Scientist: How does a small protein grip a surface where exposed methionines and leucines lie among charged and polar side chains? It has to cover the greasy parts without stranding the polar ones. The target here is UPF0250 protein Tbd_0268, from Pseudomonadota.

Target sequence: MSEEETLLRFPTDFPIKIMGERRDDFAQVMVELVRRHAPDFRPETVEMRASRSGNYLSVTCVVRATSKAQLDALYREITAHPWVKMAL

Starting minibinder, 77 residues: QDVRYSDLDPENPHYLFKINVETGKVRLANPKDYSYSDLGQPPDEEGYVLPSLNVEGITEDDVYDLYDFILKELRRD

Modelled complex:
Amino acid sequence: MSEEETLLRFPTDFPIKIMGERRDDFAQVMVELVRRHAPDFRPETVEMRASRSGNYLSVTCVVRATSKAQLDALYREITAHPWVKMAL
Amino acid sequence: QDVRYSDLDPENPHYLFKINVETGKVRLANPKDYSYSDLGQPPDEEGYVLPSLNVEGITEDDVYDLYDFILKELRRD
């Protein structure tokens, strides 16, 4: 982790948007992934939307991020997941 | 749109790109310039955010659908 690469002050509420395949368990799997890195994330706060075509889902998780390393590890796992098409 | 489906390589399906929240303009980003946590940063001074994109197993229509989707998500406010 490099100190000069982040302007974030921790802890901070960090919104993460995960967009991927329309599957019945997409949100459940993404929430489980998020909680592995941020165990205090409350699943009931997740927001879901579908794309206009209905082909994709967006899951928004606002996590309490405690470090850049935590966020880097979380995003690396999110973006590597085969169901995930976009993350920001 | 600065980036089109014909600019993407399905054999190398992972991309970083910038998208302007106000205009919808899209530019590819060099992954060497960023860390993973840069994906979630708020828009820069020009209005760009940095979403990742995985094009594995998706069609041209899917890419445009995802572009439309991300813009709608970002413009909710």

Colleague: We can compare each variant with the best so far, the working design. All the structures and outcomes are computed predictions, untested by experiment.

Scientist: Will F69L, in the binder's helix, let it engage the target more strongly?

Colleague: No, about as strongly, by prediction. Phe69 lies across target Met19, Ala50, Ser51, Tyr56, Leu57 and Ser58. Leucine keeps Met19, Ser51 and Ser58 and reaches Arg49, while binder Asp65 adds hydrogen bonds to the target backbone. A smaller hydrophobic group seems adequate, but without an advantage Phe69 stays.

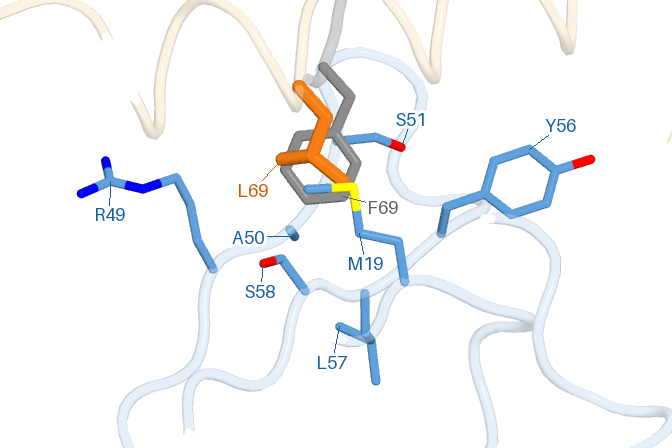
F69L, with the old side chain gray, the new one orange, and target residues including Met19, Tyr56 and Ser58 blue. Dashes in these pictures mark polar contacts in a single prediction; the discussion ignores those that don't recur across predictions.

Scientist: Can you tell me whether L74F damages the interface?

Colleague: No, predicted binding likely holds. Either side chain at this helix position rests on target Leu88. Binder His14 gains contacts with target Thr79 and Val84, while some along target Lys85 to Ala87 disappear. The changes may cancel, and Leu74 stays.

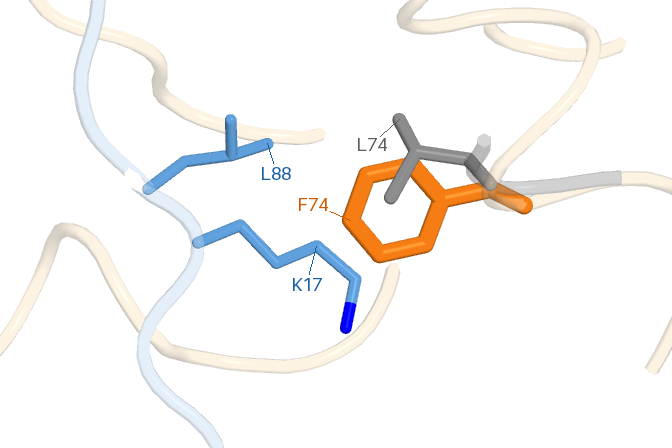
L74F beside target Lys17 and Leu88.

Scientist: Is L53S+I58L harmful or helpful?

Colleague: Harmful, the prediction suggests. Leu53, on the binder's third strand, touches target Met86, and Ile58, in the following loop, touches target Lys85. The variant has no reliable placement on the target. Serine gives up hydrophobic surface and leucine shifts a branch point, but neither swap can be blamed alone.

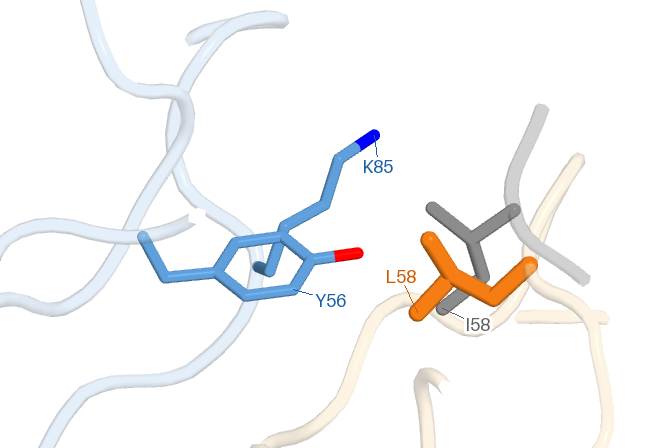
I58L beside target Tyr56 and Lys85.

Scientist: Will E73K give a stronger grip?

Colleague: No, a weaker one is expected. From the helix, Glu73 forms salt bridges with target Lys17 and Arg49, hydrogen-bonds to Ser58 and leans on Met19. With lysine, the binding arrangement is uncertain. A positive charge facing two others would plausibly turn attraction into repulsion.

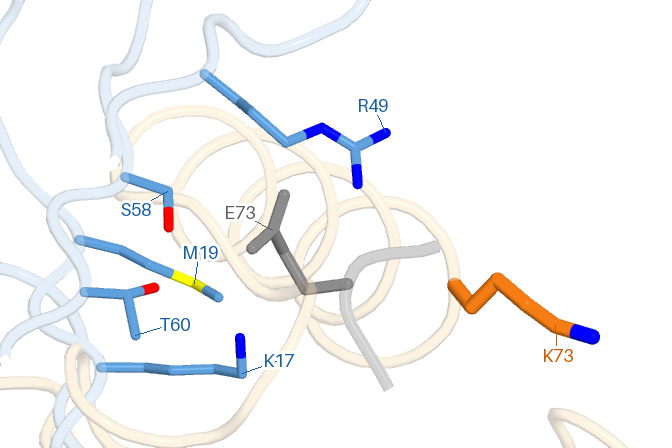
E73K laid onto the earlier design's pose, near target Lys17, Arg49 and Ser58.

Scientist: Does I58F+E73N damage the interface?

Colleague: Yes, predicted binding likely suffers badly, and no dependable complex emerges. Asparagine lacks the charge that Glu73 offers target Lys17 and Arg49, and phenylalanine may fit poorly where Ile58 meets target Lys85. Either or both could matter.

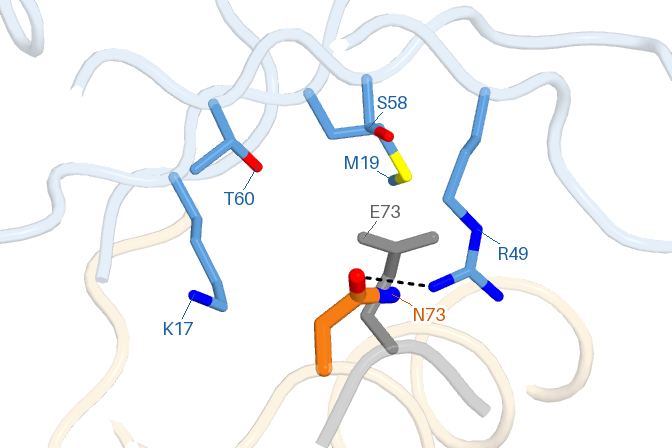
E73N near target Lys17, Met19, Arg49 and Ser58.

Scientist: Does F17Y+D65L harm or help?

Colleague: It apparently harms modelled binding greatly. Phe17, on the binder's first strand, touches target Met86, while Asp65, on the helix, hydrogen-bonds to target Ser53 and lies against Tyr56. The new contacts are too uncertain to read. Leucine's side chain cannot make that hydrogen bond, and tyrosine brings a hydroxyl to a greasy contact, so both are suspects.

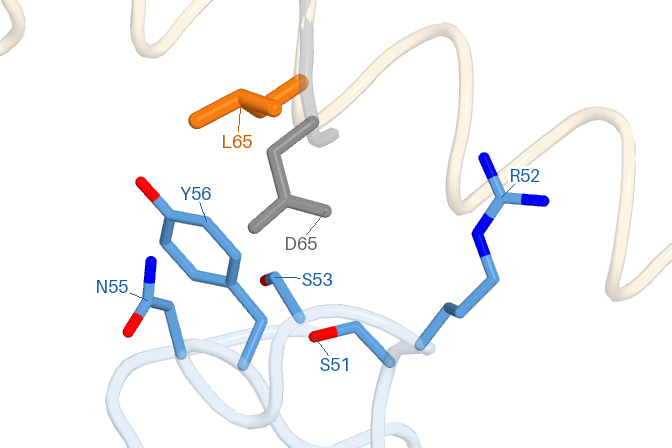
D65L near target Ser53, Asn55 and Tyr56.

Scientist: Will Q41W, in a binder loop, make it engage more strongly?

Colleague: No, less strongly, according to the prediction. Gln41 only grazes target Leu8 and Phe14, and the tryptophan variant cannot be positioned with confidence. Such faint contacts don't explain the loss.

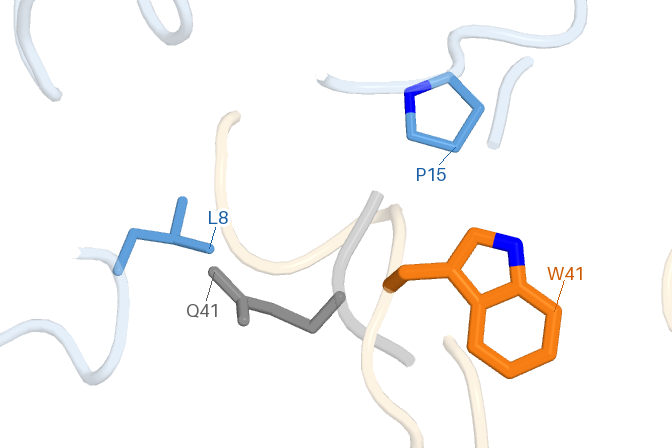
Q41W beside target Leu8 and Pro15.

Scientist: Would you be able to tell me whether S37E+L66T damages the interface?

Colleague: Yes, binding is expected to suffer severely. Binder Ser37, in a loop, hydrogen-bonds to target Asp72 and touches Leu71. On the helix, Leu66 nestles against target Tyr56, Lys85 and Met86. The variant's placement is unresolved, but glutamate could repel Asp72, and threonine could leave the hydrophobic contact underfilled.

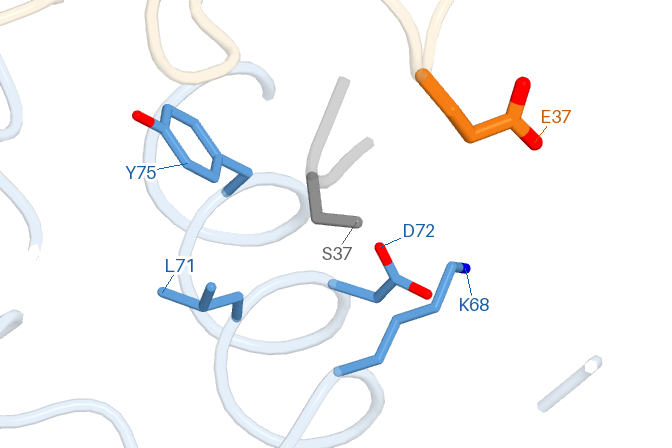
S37E laid onto the earlier design's pose, near target Lys68, Leu71 and Asp72.

Scientist: Is E73H harmful or helpful?

Colleague: Very harmful, by prediction, with no trustworthy bound structure. Histidine is mostly neutral, so it probably cannot replace the salt bridges to target Lys17 and Arg49. Like lysine and asparagine, it removes the negative charge here.

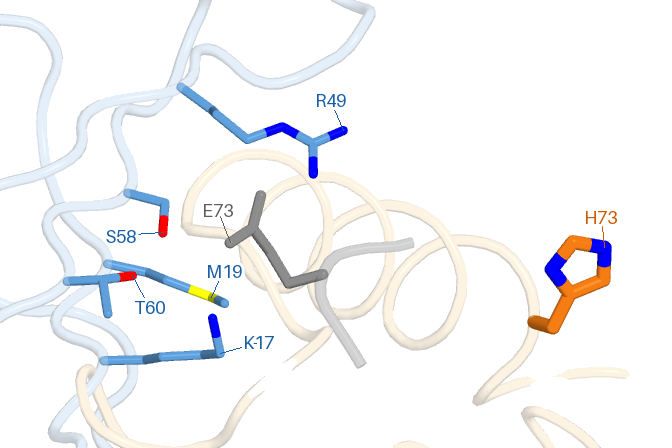
E73H laid onto the earlier design's pose, near target Lys17, Met19 and Arg49.

Scientist: Will E73D let the binder hold on more strongly?

Colleague: No, about as strongly in the model. Aspartate loses the hydrogen bond to target Ser58 but keeps both salt bridges, and binder Asp77 also pairs with target Arg49. That suggests charge matters more than length at this position. The working design keeps Glu73.

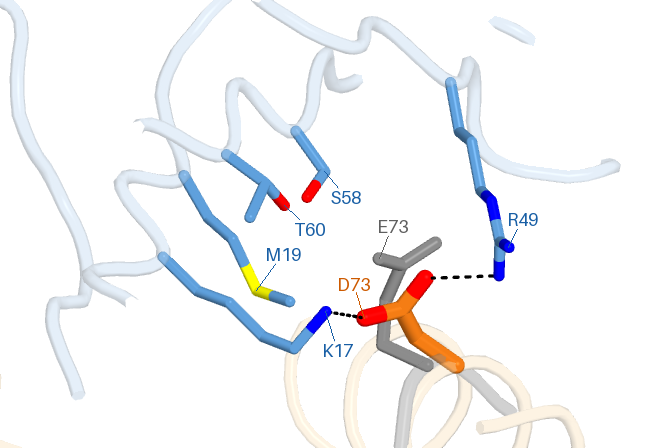
E73D near target Lys17, Arg49 and Ser58.

Scientist: Does K72E, next door on the helix, damage the interface?

Colleague: No, it likely benefits predicted binding a great deal. Lys72 sits close to target Arg52, positive against positive, whereas Glu72 forms a salt bridge with it. One swap thus appears to remove a repulsion and add an attraction. Binder Gly40 and Asp65 also gain hydrogen bonds, to target Tyr75 and Asn55 respectively. This becomes the working design.

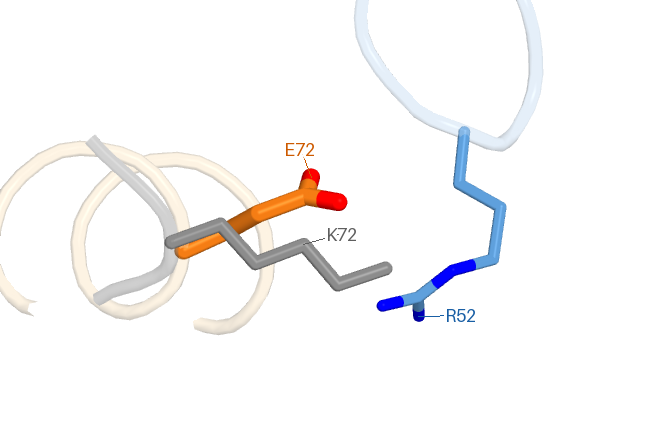
K72E beside target Arg52.

Scientist: On that background, is F17I+D65E harmful or helpful?

Colleague: Helpful, the prediction suggests, and both swaps carry forward. Glu65 hydrogen-bonds to target Ser51 and Ser53, where aspartate reaches Ser53 and Asn55, and it still lies against Tyr56. Ile17 only brushes target Met86, and binder Tyr67 loses its contact there. The longer acid may suit that target loop, though the two swaps' effects aren't separated.

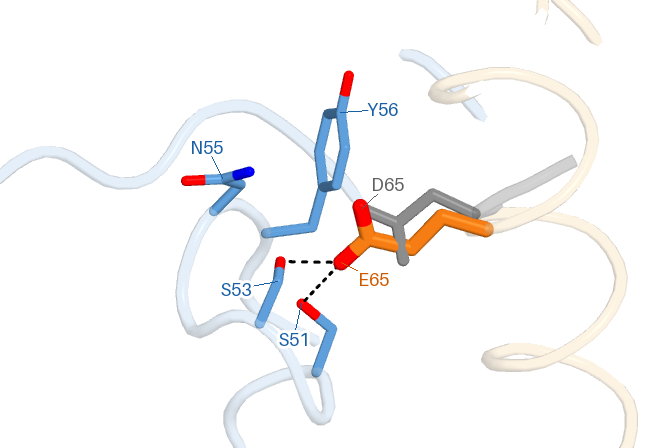
D65E near target Ser51, Ser53, Asn55 and Tyr56.

Scientist: Will S37R strengthen engagement?

Colleague: No, it is predicted to weaken it greatly. Ser37 hydrogen-bonds to target Asp72 through both backbone and side chain, whereas arginine finds no lasting partner. Binder Ser35 also loses its hydrogen bond to target Lys68. A nearby opposite charge doesn't guarantee a salt bridge, and arginine may simply be too long here.

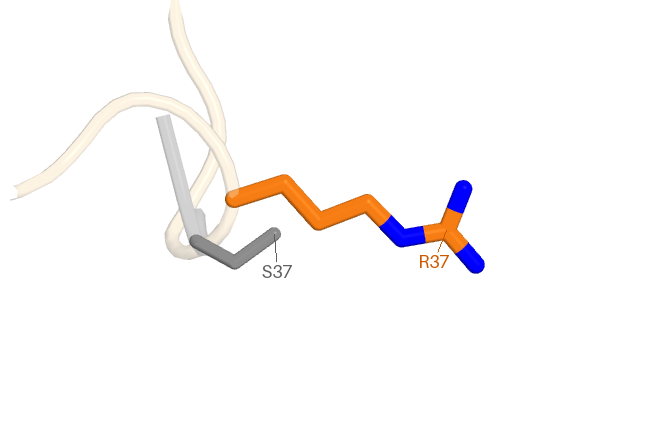
S37R with the old binder laid onto the new pose and no target residue close enough to draw.

Scientist: Can you tell whether G40I+P51Y damages the interface?

Colleague: Yes, computed binding likely suffers. Ile40 trades glycine's backbone hydrogen bond to target Tyr75 for packing against Leu8, Phe14, Lys68, Leu71 and Tyr75. On the third strand, Tyr51 adds target Leu88 to proline's Met86 contact. However, binder Ser35 lets go of target Lys68, and binder Tyr36 of target Asp72 and Tyr75. The added bulk may displace the binder's loop.

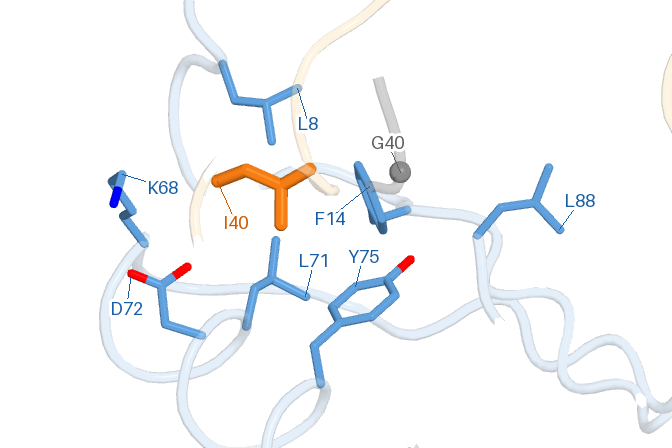
G40I among target residues including Leu8, Phe14, Leu71 and Tyr75.

Scientist: Is I70V harmful or helpful?

Colleague: Neither, apparently, in the model. Both side chains reach from the helix to target Met19, Met86 and Leu88, so one carbon seems dispensable. Binder Leu39 picks up target Ala87, while binder Val49 loses target Leu88. Ile70 stays.

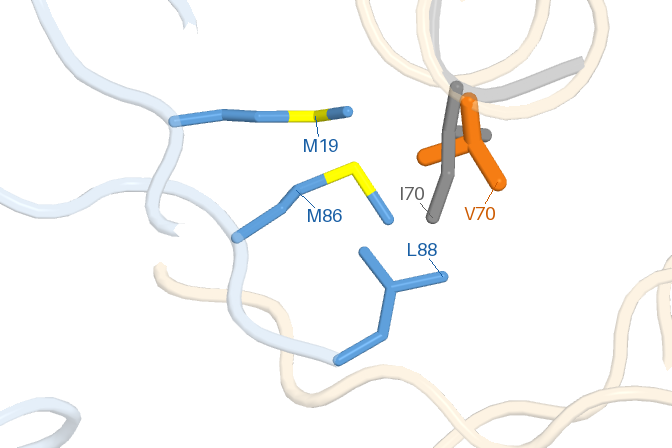
I70V beside target Met19, Met86 and Leu88.

Scientist: Will P51A let the binder engage more strongly?

Colleague: Yes, more strongly by prediction, and it joins the working design. Proline rests on target Met86, while alanine only skims Met86, Ala87 and Leu88. Binder Leu39 now meets target Leu88, and binder Gln41 meets target Phe14, although binder Ser35 and Ser37 lose contacts with the target helix. Perhaps a less constrained strand lets the loop settle differently, but the contacts alone don't establish why that helps.

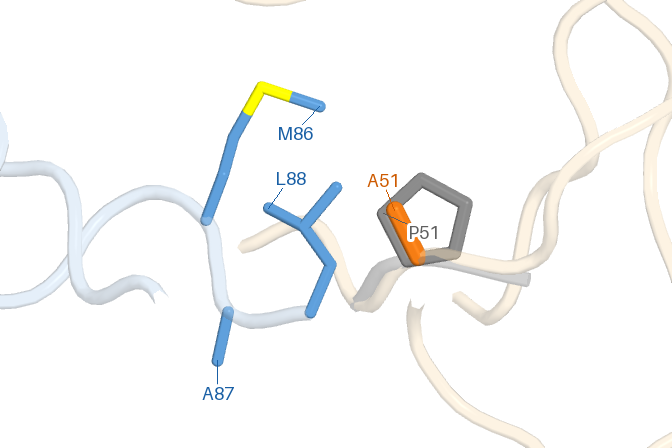
P51A beside target Met86, Ala87 and Leu88.

Scientist: Does L39K+Q41M damage the interface?

Colleague: Yes, predicted binding likely suffers heavily. Lys39 touches target Tyr75 and Leu88 just as leucine does, but placing a charge against those residues may cost it favorable contact with water. Met41 retains only a glancing touch where glutamine lies against target Phe14. Either loop swap could contribute, and added packing by binder Glu73 doesn't make up for it.

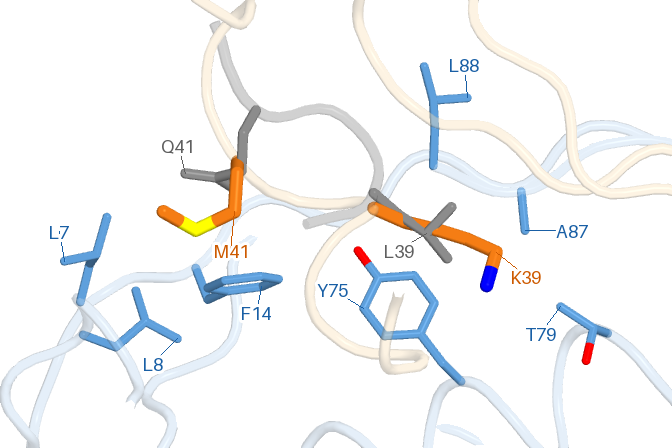
L39K+Q41M near target Leu8, Phe14, Tyr75 and Leu88.

Scientist: Is R76Y harmful or helpful?

Colleague: Neither, as far as the prediction shows. Arg76, at the helix's end, lies against target Arg49 despite their like charges. Tyrosine keeps the contact without the charge, yet brings no clear gain, perhaps because binder Glu73 already offsets the repulsion. Arg76 stays.

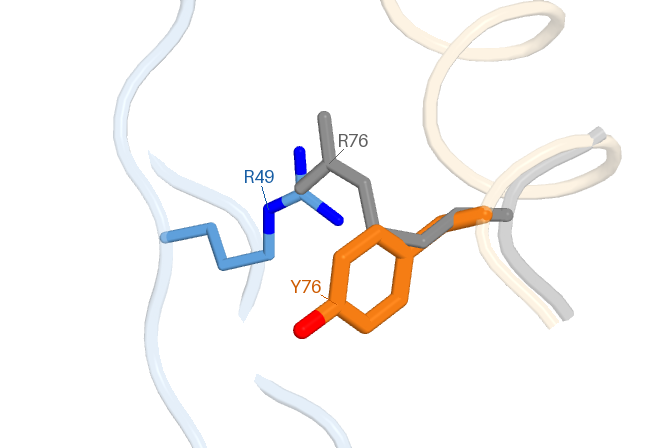
R76Y beside target Arg49.

Scientist: Which design comes out best overall?

Colleague: The one carrying F17I+P51A+D65E+K72E. Its predicted binding is far better than the start's, and its interface is modelled with confidence.

Its sequence: QDVRYSDLDPENPHYLIKINVETGKVRLANPKDYSYSDLGQPPDEEGYVLASLNVEGITEDDVYELYDFILEELRRD

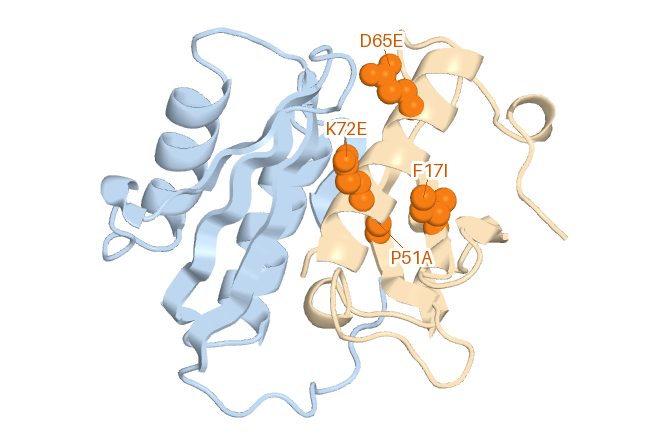
The whole final complex, with the target pale blue, the binder pale orange and side chains that differ from the start as orange spheres.

Scientist: So what does this target want from a binder?

Colleague: The predictions favor a helix with acids facing the target's basic residues: glutamate at binder position 72 for target Arg52, and glutamate or aspartate at 73 for target Lys17 and Arg49. Binder Asp62 and Glu65 add hydrogen bonds to target Tyr56, Ser51 and Ser53. Alongside them, hydrophobic side chains at binder positions 66, 69, 70 and 74 cover target Met19, Tyr56, Met86 and Leu88, with some freedom of size at the last three.

Beyond the helix, binder Ser52 and Asn54 pair backbone to backbone with target Ala87 and Lys85, supported by the binder's hydrophobic Leu53 and Ile58. Alanine is favored over proline at 51. In the binder's loop, the favored design keeps Tyr36 and Leu39 against target Tyr75, a small serine at 37 and glutamine at 41.

The predictions argue against lysine at 72, losing the acid at 73, arginine at 37 and tryptophan at 41. Less certainly, since those swaps come in pairs, they discourage polar replacements for the leucines at 39, 53 and 66, a greasy residue at 65, and bulk at 40 and 51.